# Mutating a minibinder against a DinB family protein

The target was a DinB family protein from *Bacillus tianshenii*.

Target sequence: MNKSEIIQHHQTFMNFARSLDGLSESQWRAPISHEKWTVAEVIGHLIPWDEFVLHKRIPYFLTGETLPAAPNPNVVNELGARDARMEEKDVTISRFLSTRRQLMEEIEQIEEHYWEQEITIGTTTINLFDYFVDLARHDGHHAAQIKALL

Starting binder: RRRRRIRRLRRLLRRFLARLSPPERKALKKYLRVLRRKYRDDDDDDDDDDDDDAFDDYLDDVEDAIYYFQFFILLGGAEEVVFFP

Backbone model:
């Protein structure tokens, strides 16, 4: 997957998320599977992670500075899921779209020479193509879960 | 359908295990063993169709665990992982 295909993924996923505004409240609040998050919580948990990538990963990749320590993922996930439980559907979708659009714009501005540079996150070494492809696979996993419910 | 899903998950798991550190690999394998045992009791009933639903829930949990670890490694790089029960 190249840069153009990564950008296309984000546009497609944003269109998918936008289409969820058409869900009934009971669909929006339905678990994606037994004892799993609701559709709302799945969308909501992406917001603080997109903010983390936007502010605590991309800028540090570009400067070569030491990457900030990762937060506890259970805490971040619960904050995003909790916010989605407390918000109206359109508010959660709007917040997601706003944050994801900012992320897509920053990805679009990354100069070509950065994309093949290797980065090390913990014990893993990858380039930016692989980094964003793996994030896109995470989106795809959740989209598939939501679609299977509907 | 189910057989194709199992093959896809096995390929995904194999690729992903190769990227984990030895402690992370051990932790994920231990969690997957616990999941398998959690759903094993439904297989003891020879007259119960609920086994298919339990097995699908098992595959859901396995897939979530793989993507959880992938996401966590890419975002965090922390070496200690707390699994969902």
């Amino acid at each position: 997957m190249n840069k153009s295909e990564i950008i296309q993924h984000h546009q497609t996923f944003m269109n998918f998320a936008r289409s969820l505004d058409g869900l009934s409240e009971s669909q929006w609040r339905a678990p994606i599977s037994h004892e799993k998050w609701t559709v709302a919580e799945v969308i909501g948990h992406l917001i603080p992670w997109d903010e983390f990538v936007l502010h605590k990963r991309i800028p540090y990749f570009l400067t070569g500075e030491t990457l900030p320590a990762a937060p506890n993922p259970n805490v971040v996930n619960e904050l995003g899921a909790r916010d989605a439980r407390m918000e109206e559907k359109d508010v959660t979708i709007s917040r997601f779209l706003s944050t994801r659009r900012q992320l897509m714009e920053e990805i679009e501005q990354i100069e070509e020479h950065y994309w093949e540079q290797e980065i090390t996150i913990g014990t893993t070494t990858i380039n930016l193509f692989d980094y964003f492809v793996d994030l896109a696979r995470h989106d795809g996993h959740h989209a598939a879960q939501i679609k299977a419910l509907l | 359908r189910r057989r194709r899903r199992i093959r896809r998950l096995r390929r995904l798991l194999r690729r992903f295990l190769a990227r984990l550190s030895p402690p992370e690999r051990k932790a994920l394998k231990k969690y997957l063993r616990v999941l398998r045992r959690k759903y094993r009791d439904d297989d003891d009933d020879d007259d119960d169709d609920d086994d298919d639903d339990a097995f699908d829930d098992y595959l859901d949990d396995v897939e979530d665990a793989i993507y959880y670890f992938q996401f966590f490694i890419l975002l965090g790089g922390a070496e200690e992982v707390v699994f969902f029960p």

All structures and binding effects described here were computed, and none is an experimental observation.

## The target-facing side of helix 3

F71Y + L74R ranked about level with the starting design, which remained the reference. Like the original phenylalanine, binder Tyr71 lay against the target's Trp49, Leu135 and His138. Arg74 kept the leucine's contacts with target Tyr131 and Asp134, reached Ile126 and formed a salt bridge with Asp134, all without a net gain.

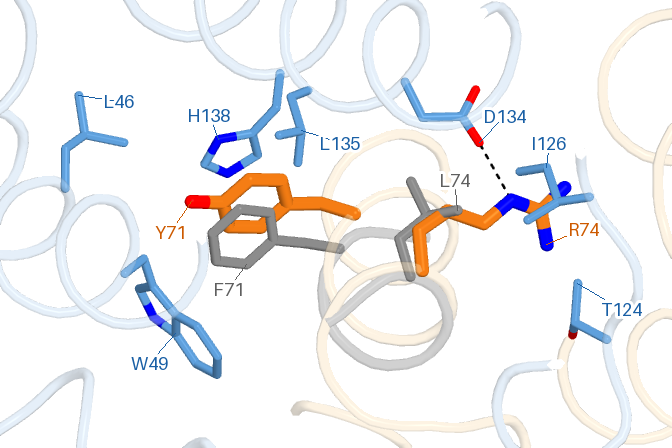
F71Y + L74R near target Trp49, Asp134, Leu135 and His138, with old side chains in gray, new ones in orange and target residues in blue. Each close-up shows one of several predicted models, with close polar atoms joined by dashes; only those that persist from model to model count as bonds in the text.

D61N + Y67F made little difference to predicted binding and was not kept. At binder position 61, a salt bridge to the target's Lys36 became a hydrogen bond. Phe67 covered target Arg137, His138 and His141 as the tyrosine had, suggesting that the ring mattered more than its hydroxyl.

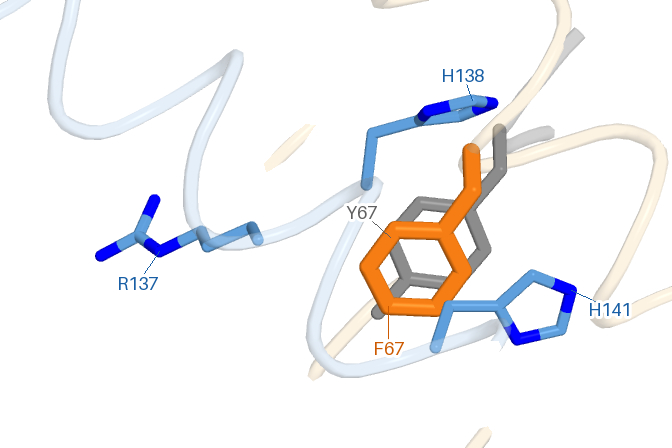
Y67F beside target Arg137, His138 and His141.

L74Q + L75S was predicted to bind much more weakly than the reference, and the binder could not be placed reliably. Its Leu74 had rested on target Tyr131 and Asp134, and its Leu75 on Trp49 and Phe52. Making both polar probably removed too much hydrophobic contact, although their effects could not be separated.

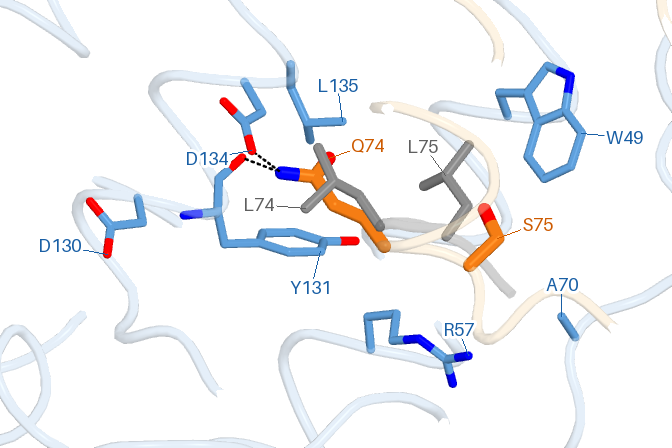
L74Q + L75S with target Trp49, Tyr131, Asp134 and Leu135.

With L74W + F84E, the ranking hardly moved and the reference stood. Binder Trp74 extended the leucine's contacts to target Val53 and Leu135 and hydrogen-bonded to the backbone of Tyr131. In the binder's C-terminal loop, residue 84 left target Asn74 for Trp37 and hydrogen bonds with His45, His138 and His142. A longer list of contacts did not mean better predicted binding.

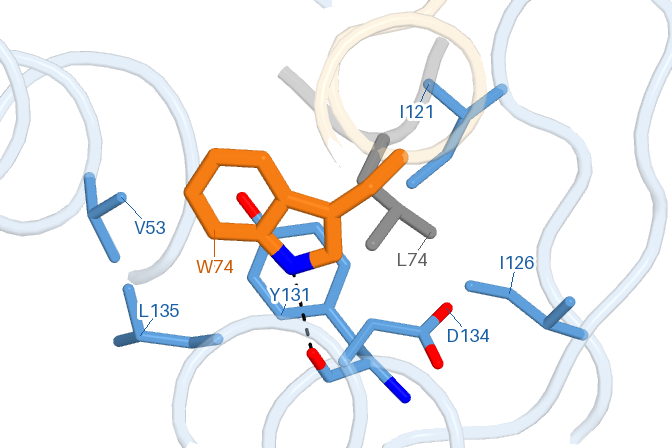
L74W among target Val53, Tyr131, Asp134 and Leu135.

## Around the target's Lys36, histidines and Trp49

D64P + Y68F ranked far lower than the reference and had no dependable bound arrangement. The binder's Asp64 had made a salt bridge with target Lys36 and hydrogen bonds with His141 and Gln145, whereas its Tyr68 had no persistent partner. Proline cannot supply those bonds and tends to disrupt a helix, making it the likelier cause.

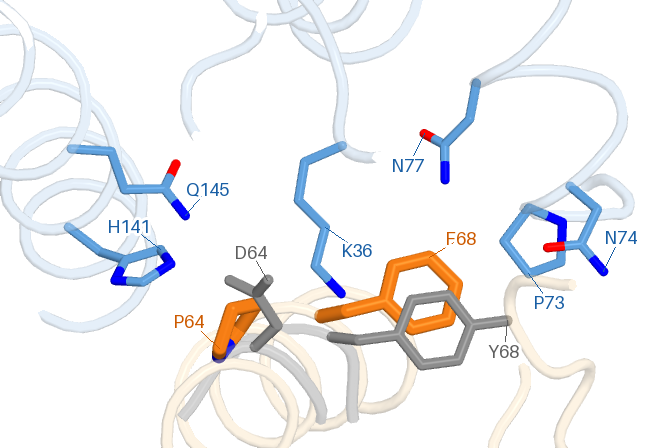
D64P + Y68F with target Lys36, Asn74, His141 and Gln145.

D64Q + L75E was expected to hurt binding severely, and the binder's position was again uncertain. Glutamine removed the charge that had paired binder Asp64 with target Lys36. Glutamate put a charge where binder Leu75 had met the rings of target Trp49 and Phe52. Either could have been costly.

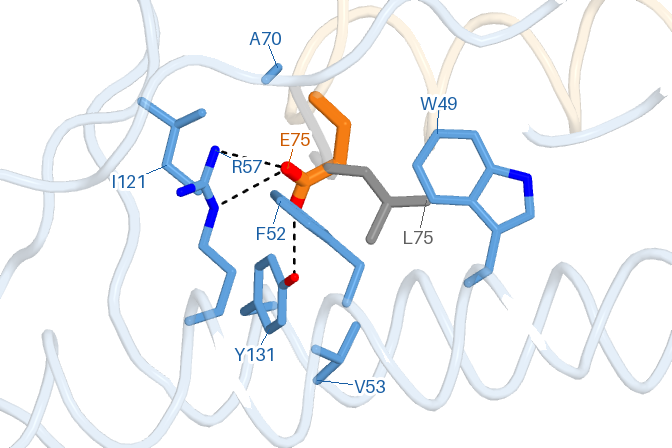
L75E near target Trp49, Phe52 and Val53.

Y68E + L75M was predicted to bind more tightly and became the reference. Where the tyrosine had made no lasting contact, binder Glu68 hydrogen-bonded to target His138 and His142. Met75 retained the contacts with target Trp49 and Phe52 and the backbone hydrogen bond to Arg57, while also reaching Val53 and Leu135. A carboxylate suits histidine donors and a flexible nonpolar chain suits a hydrophobic pocket, so both may have contributed.

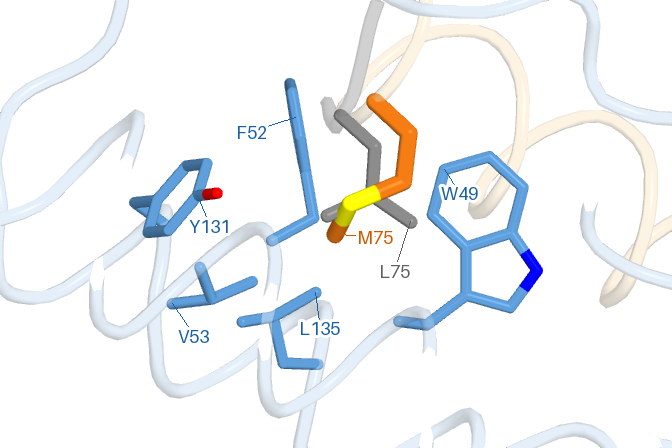
L75M among target Trp49, Phe52, Val53 and Leu135.

## The flanks of the helix and the surface near Asp134

E24Q + F72A ranked higher still and was carried forward. In binder helix 2, residue 24 lost its hydrogen bond to target Thr123 and only grazed Thr123 and Thr124. On helix 3, Ala72 gave up the phenylalanine's contacts with target Trp49, Pro73 and Asn77. These losses did not explain the gain. Helix 3 may have settled differently, since binder Asp60 now hydrogen-bonded to target Ser33 and binder Ile73 met target Thr124.

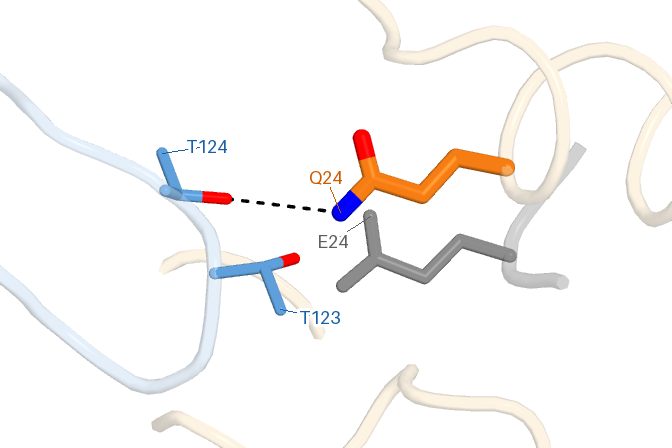
E24Q beside target Thr123 and Thr124.

E63A + Q70E was predicted to bind worse than this new reference and was dropped. Binder Ala63 scarcely reached target His141, against which the glutamate had lain. Binder Gln70 had hydrogen-bonded to target Asp134, but Glu70 set one negative charge beside another. Repulsion was a plausible cause, along with the lost contact at position 63.

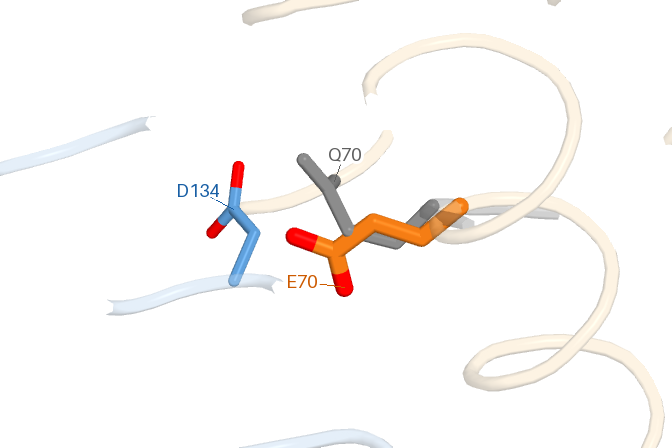
Q70E next to target Asp134.

D64F + L74K ranked far below the reference. Binder Phe64 touched target Trp37 but made none of the aspartate's bonds to Lys36, His141 and Gln145. Lys74 formed a salt bridge with target Asp134 while losing the leucine's contacts with Tyr131 and Leu135. Because arginine had been tolerated at position 74 in an earlier variant, positive charge alone seemed an unlikely explanation.

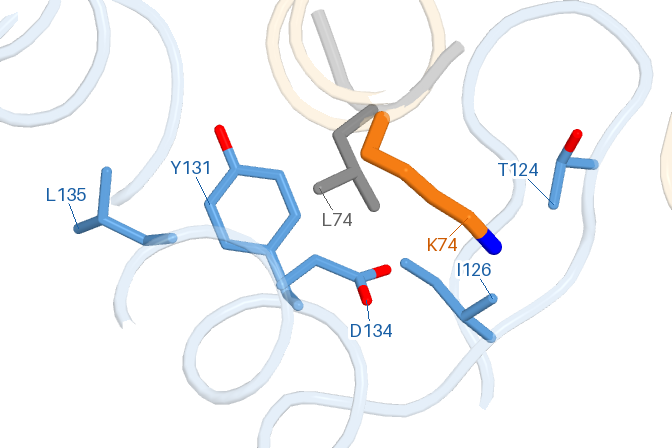
L74K with target Tyr131, Asp134 and Leu135.

## The C-terminal loop and the end of helix 3

V81Y + V82E was expected to help binding and became the next reference. Neither valine in the binder's loop had engaged the target consistently. Tyr81 now lay against target Pro73, a common pairing of aromatic and proline rings. Binder Glu82 contacted target Asn74, and both it and binder Glu80 made backbone hydrogen bonds with that residue. The loop had apparently gained a foothold.

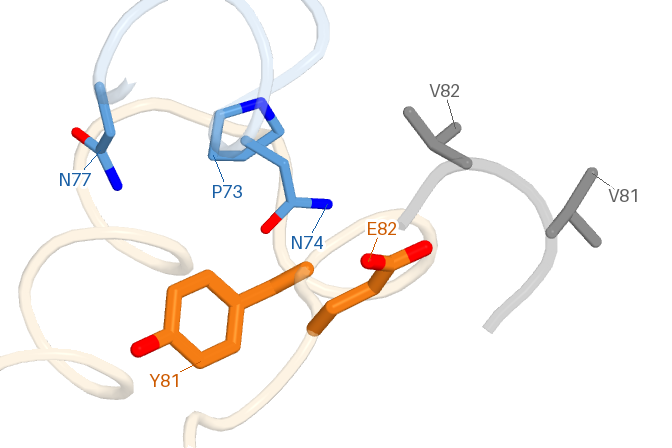
V81Y + V82E near target Pro73, Asn74 and Asn77, with the old binder laid onto the new pose.

For E63G + L74A, predicted binding was much weaker, so the reference was retained. Binder Gly63 all but lost contact with target His141, and glycine also tends to destabilize helices. Ala74 still touched target Tyr131 but no longer reached Asp134 or Leu135. Both truncations probably left the helix less well seated.

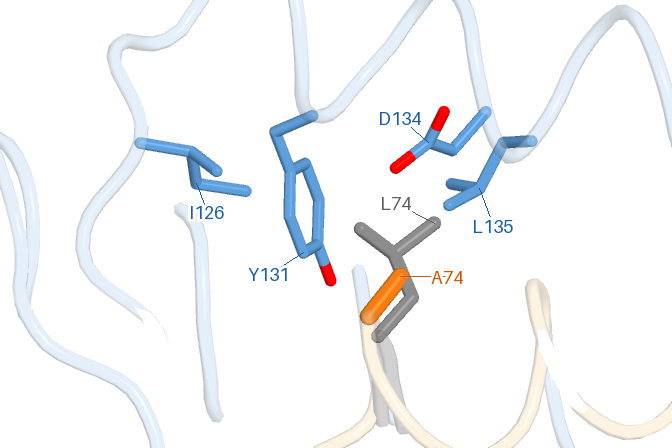
L74A facing target Tyr131, Asp134 and Leu135.

E68N + G77F ranked about the same as the reference and was not adopted. Binder Asn68 lost the glutamate's hydrogen bonds to target His138 and His142. In the loop, Phe77 rested on target Trp49, Ala70 and Pro73, where the glycine had made only slight contact. A gain may have offset a loss, or both effects may have been small.

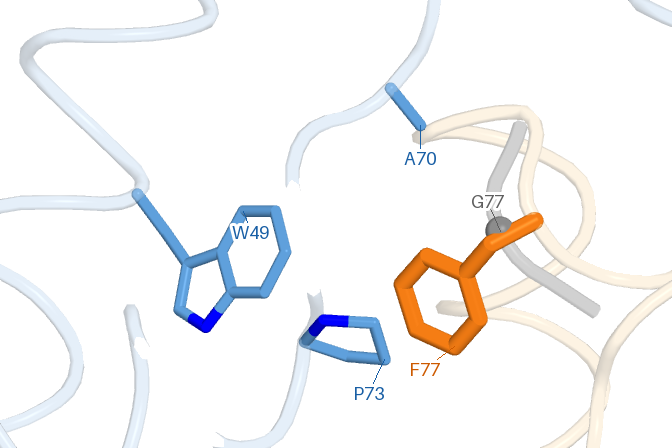
G77F beside target Trp49, Ala70 and Pro73.

L74F + F84Y was predicted to bind far worse. Binder Phe74 only brushed target Ile121, Tyr131 and Asp134, losing the leucine's closer fit, and binder Met75 lost contact with target Val53. Neither side chain at position 84 had a regular partner. Bulk alone could not account for the result, because the larger tryptophan had been tolerated at position 74 in an earlier background.

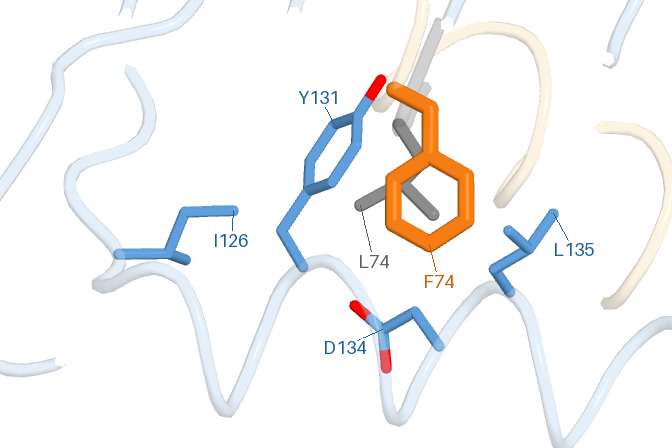
L74F with target Tyr131, Asp134 and Leu135.

## Along helix 3 and its adjoining loop

D57E + Q70N ranked higher and replaced the reference. Binder residue 57 remained at the fringe of target Ser33 and His34, and Asn70 preserved the glutamine's hydrogen bond to target Asp134. Nearby, binder Ile73 regained contact with target Thr124, and binder Met75 with target Leu135. The shorter amide may have let the helix sit closer, but the contacts did not establish which mutation helped.

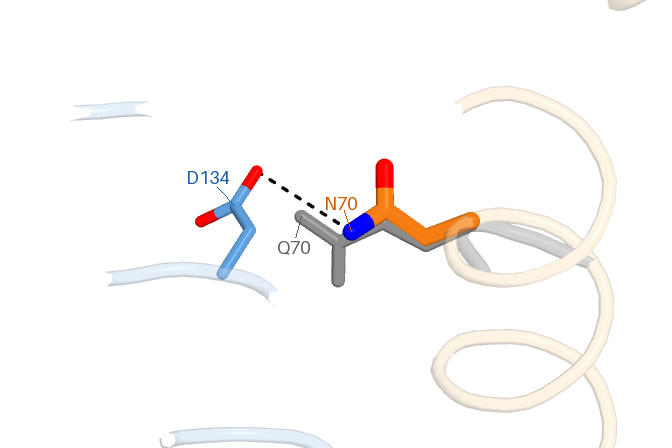
Q70N next to target Asp134.

I73V + P85R left predicted binding essentially unchanged and was set aside. Binder Val73 met target Thr124 as the isoleucine had. At the binder's C terminus, Arg85 lay against target Trp37, whereas the proline had only skirted Lys36. Meanwhile, binder Leu74 lost contact with target Leu135.

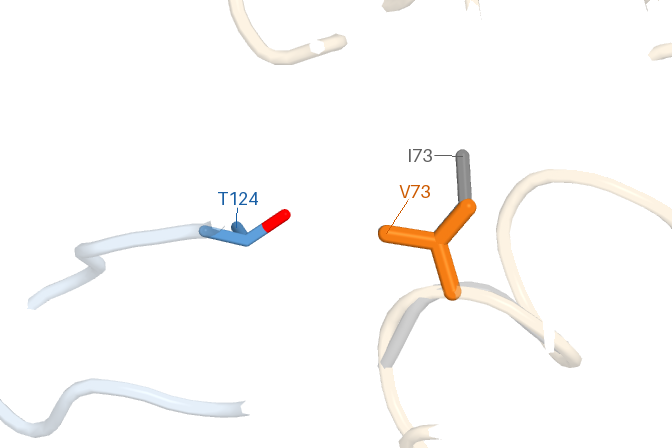
I73V beside target Thr124.

A54I + F83Y was expected to hurt binding and was discarded. Binder position 54 had no sustained target contact before or after. Tyr83 came only marginally near target Lys36 and Asn74, where the phenylalanine had had no regular partner. Binder Glu82 no longer nestled against target Asn74, and binder Phe84 left target Trp37, suggesting a displaced loop.

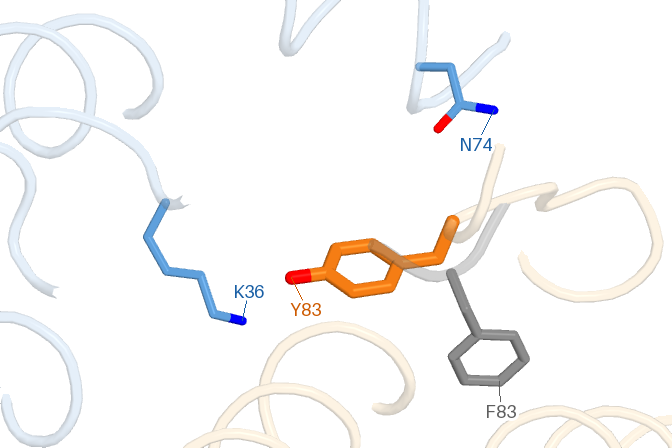
F83Y near target Lys36 and Asn74.

F55I + F83Y also ranked lower than the reference. Binder position 55 made no lasting target contact with either side chain. This time Tyr83 reached target Pro73, but binder Glu80 lost its backbone hydrogen bond to target Asn74, and binder Glu82 lost its close fit against the same residue. The shared F83Y may have unsettled the loop in both variants, although it was never tested alone.

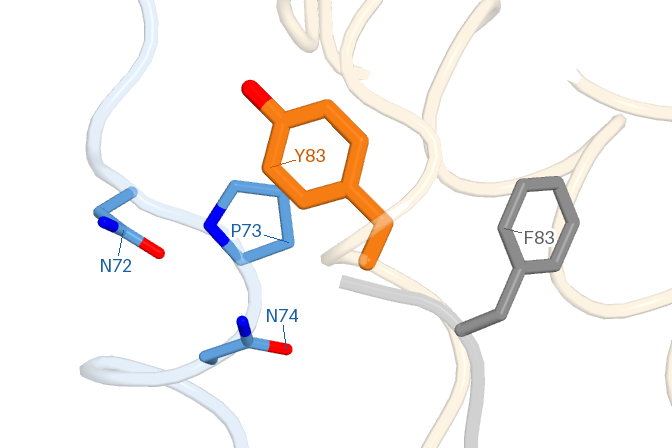
F83Y near target Asn72, Pro73 and Asn74, with the old binder laid onto the new pose.

## The complex as a whole

The best design was the D57E + Q70N variant, which in full carried E24Q + D57E + Y68E + Q70N + F72A + L75M + V81Y + V82E. It ranked far higher than the starting binder, and its interface was predicted with confidence.

Final binder: RRRRRIRRLRRLLRRFLARLSPPQRKALKKYLRVLRRKYRDDDDDDDDDDDDDAFDEYLDDVEDAIYEFNFAILMGGAEEYEFFP

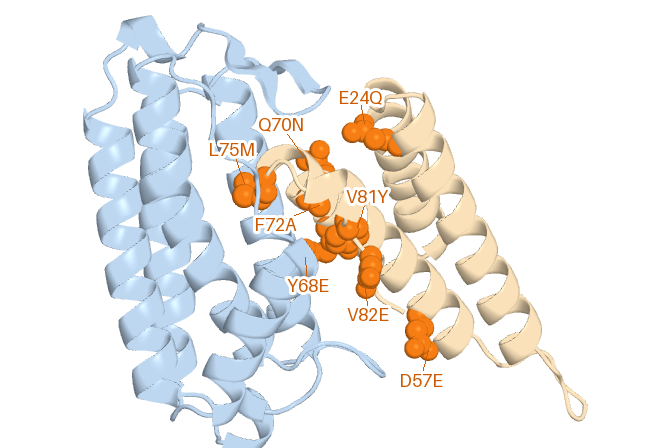
The final complex, with the target in pale blue, the binder in pale orange and side chains that differ from the start as orange spheres.

## What the predictions favor against this target

The predictions favored a helix with an acidic stretch followed by a hydrophobic one, though the paired mutations make each individual preference an inference. Binder Asp64 bonded to target Lys36, His141 and Gln145, and every variant that replaced it ranked far lower. Glu68 suited target His138 and His142, but seemed less essential. Position 70 favored a neutral amide able to donate a hydrogen bond to target Asp134.

Binder positions 67 and 71 accepted either phenylalanine or tyrosine, the former position lying against target Arg137 and His141 and the latter against Trp49, Leu135 and His138. Position 75 favored a nonpolar chain such as methionine for the target's Trp49, Phe52, Val53 and Leu135 pocket. Leucine was the safest choice at position 74, beside target Tyr131, Asp134 and Leu135, although arginine and tryptophan were tolerated. In the loop, binder Tyr81 and Glu82 were favored against target Pro73 and Asn74.

The predictions argued against a negative charge at binder position 70, serine or glutamate at 75, and glutamine, lysine, alanine or phenylalanine at 74. They also cautioned against shortening binder Glu63 beside target His141, and against loop changes that loosen the hold on target Asn74.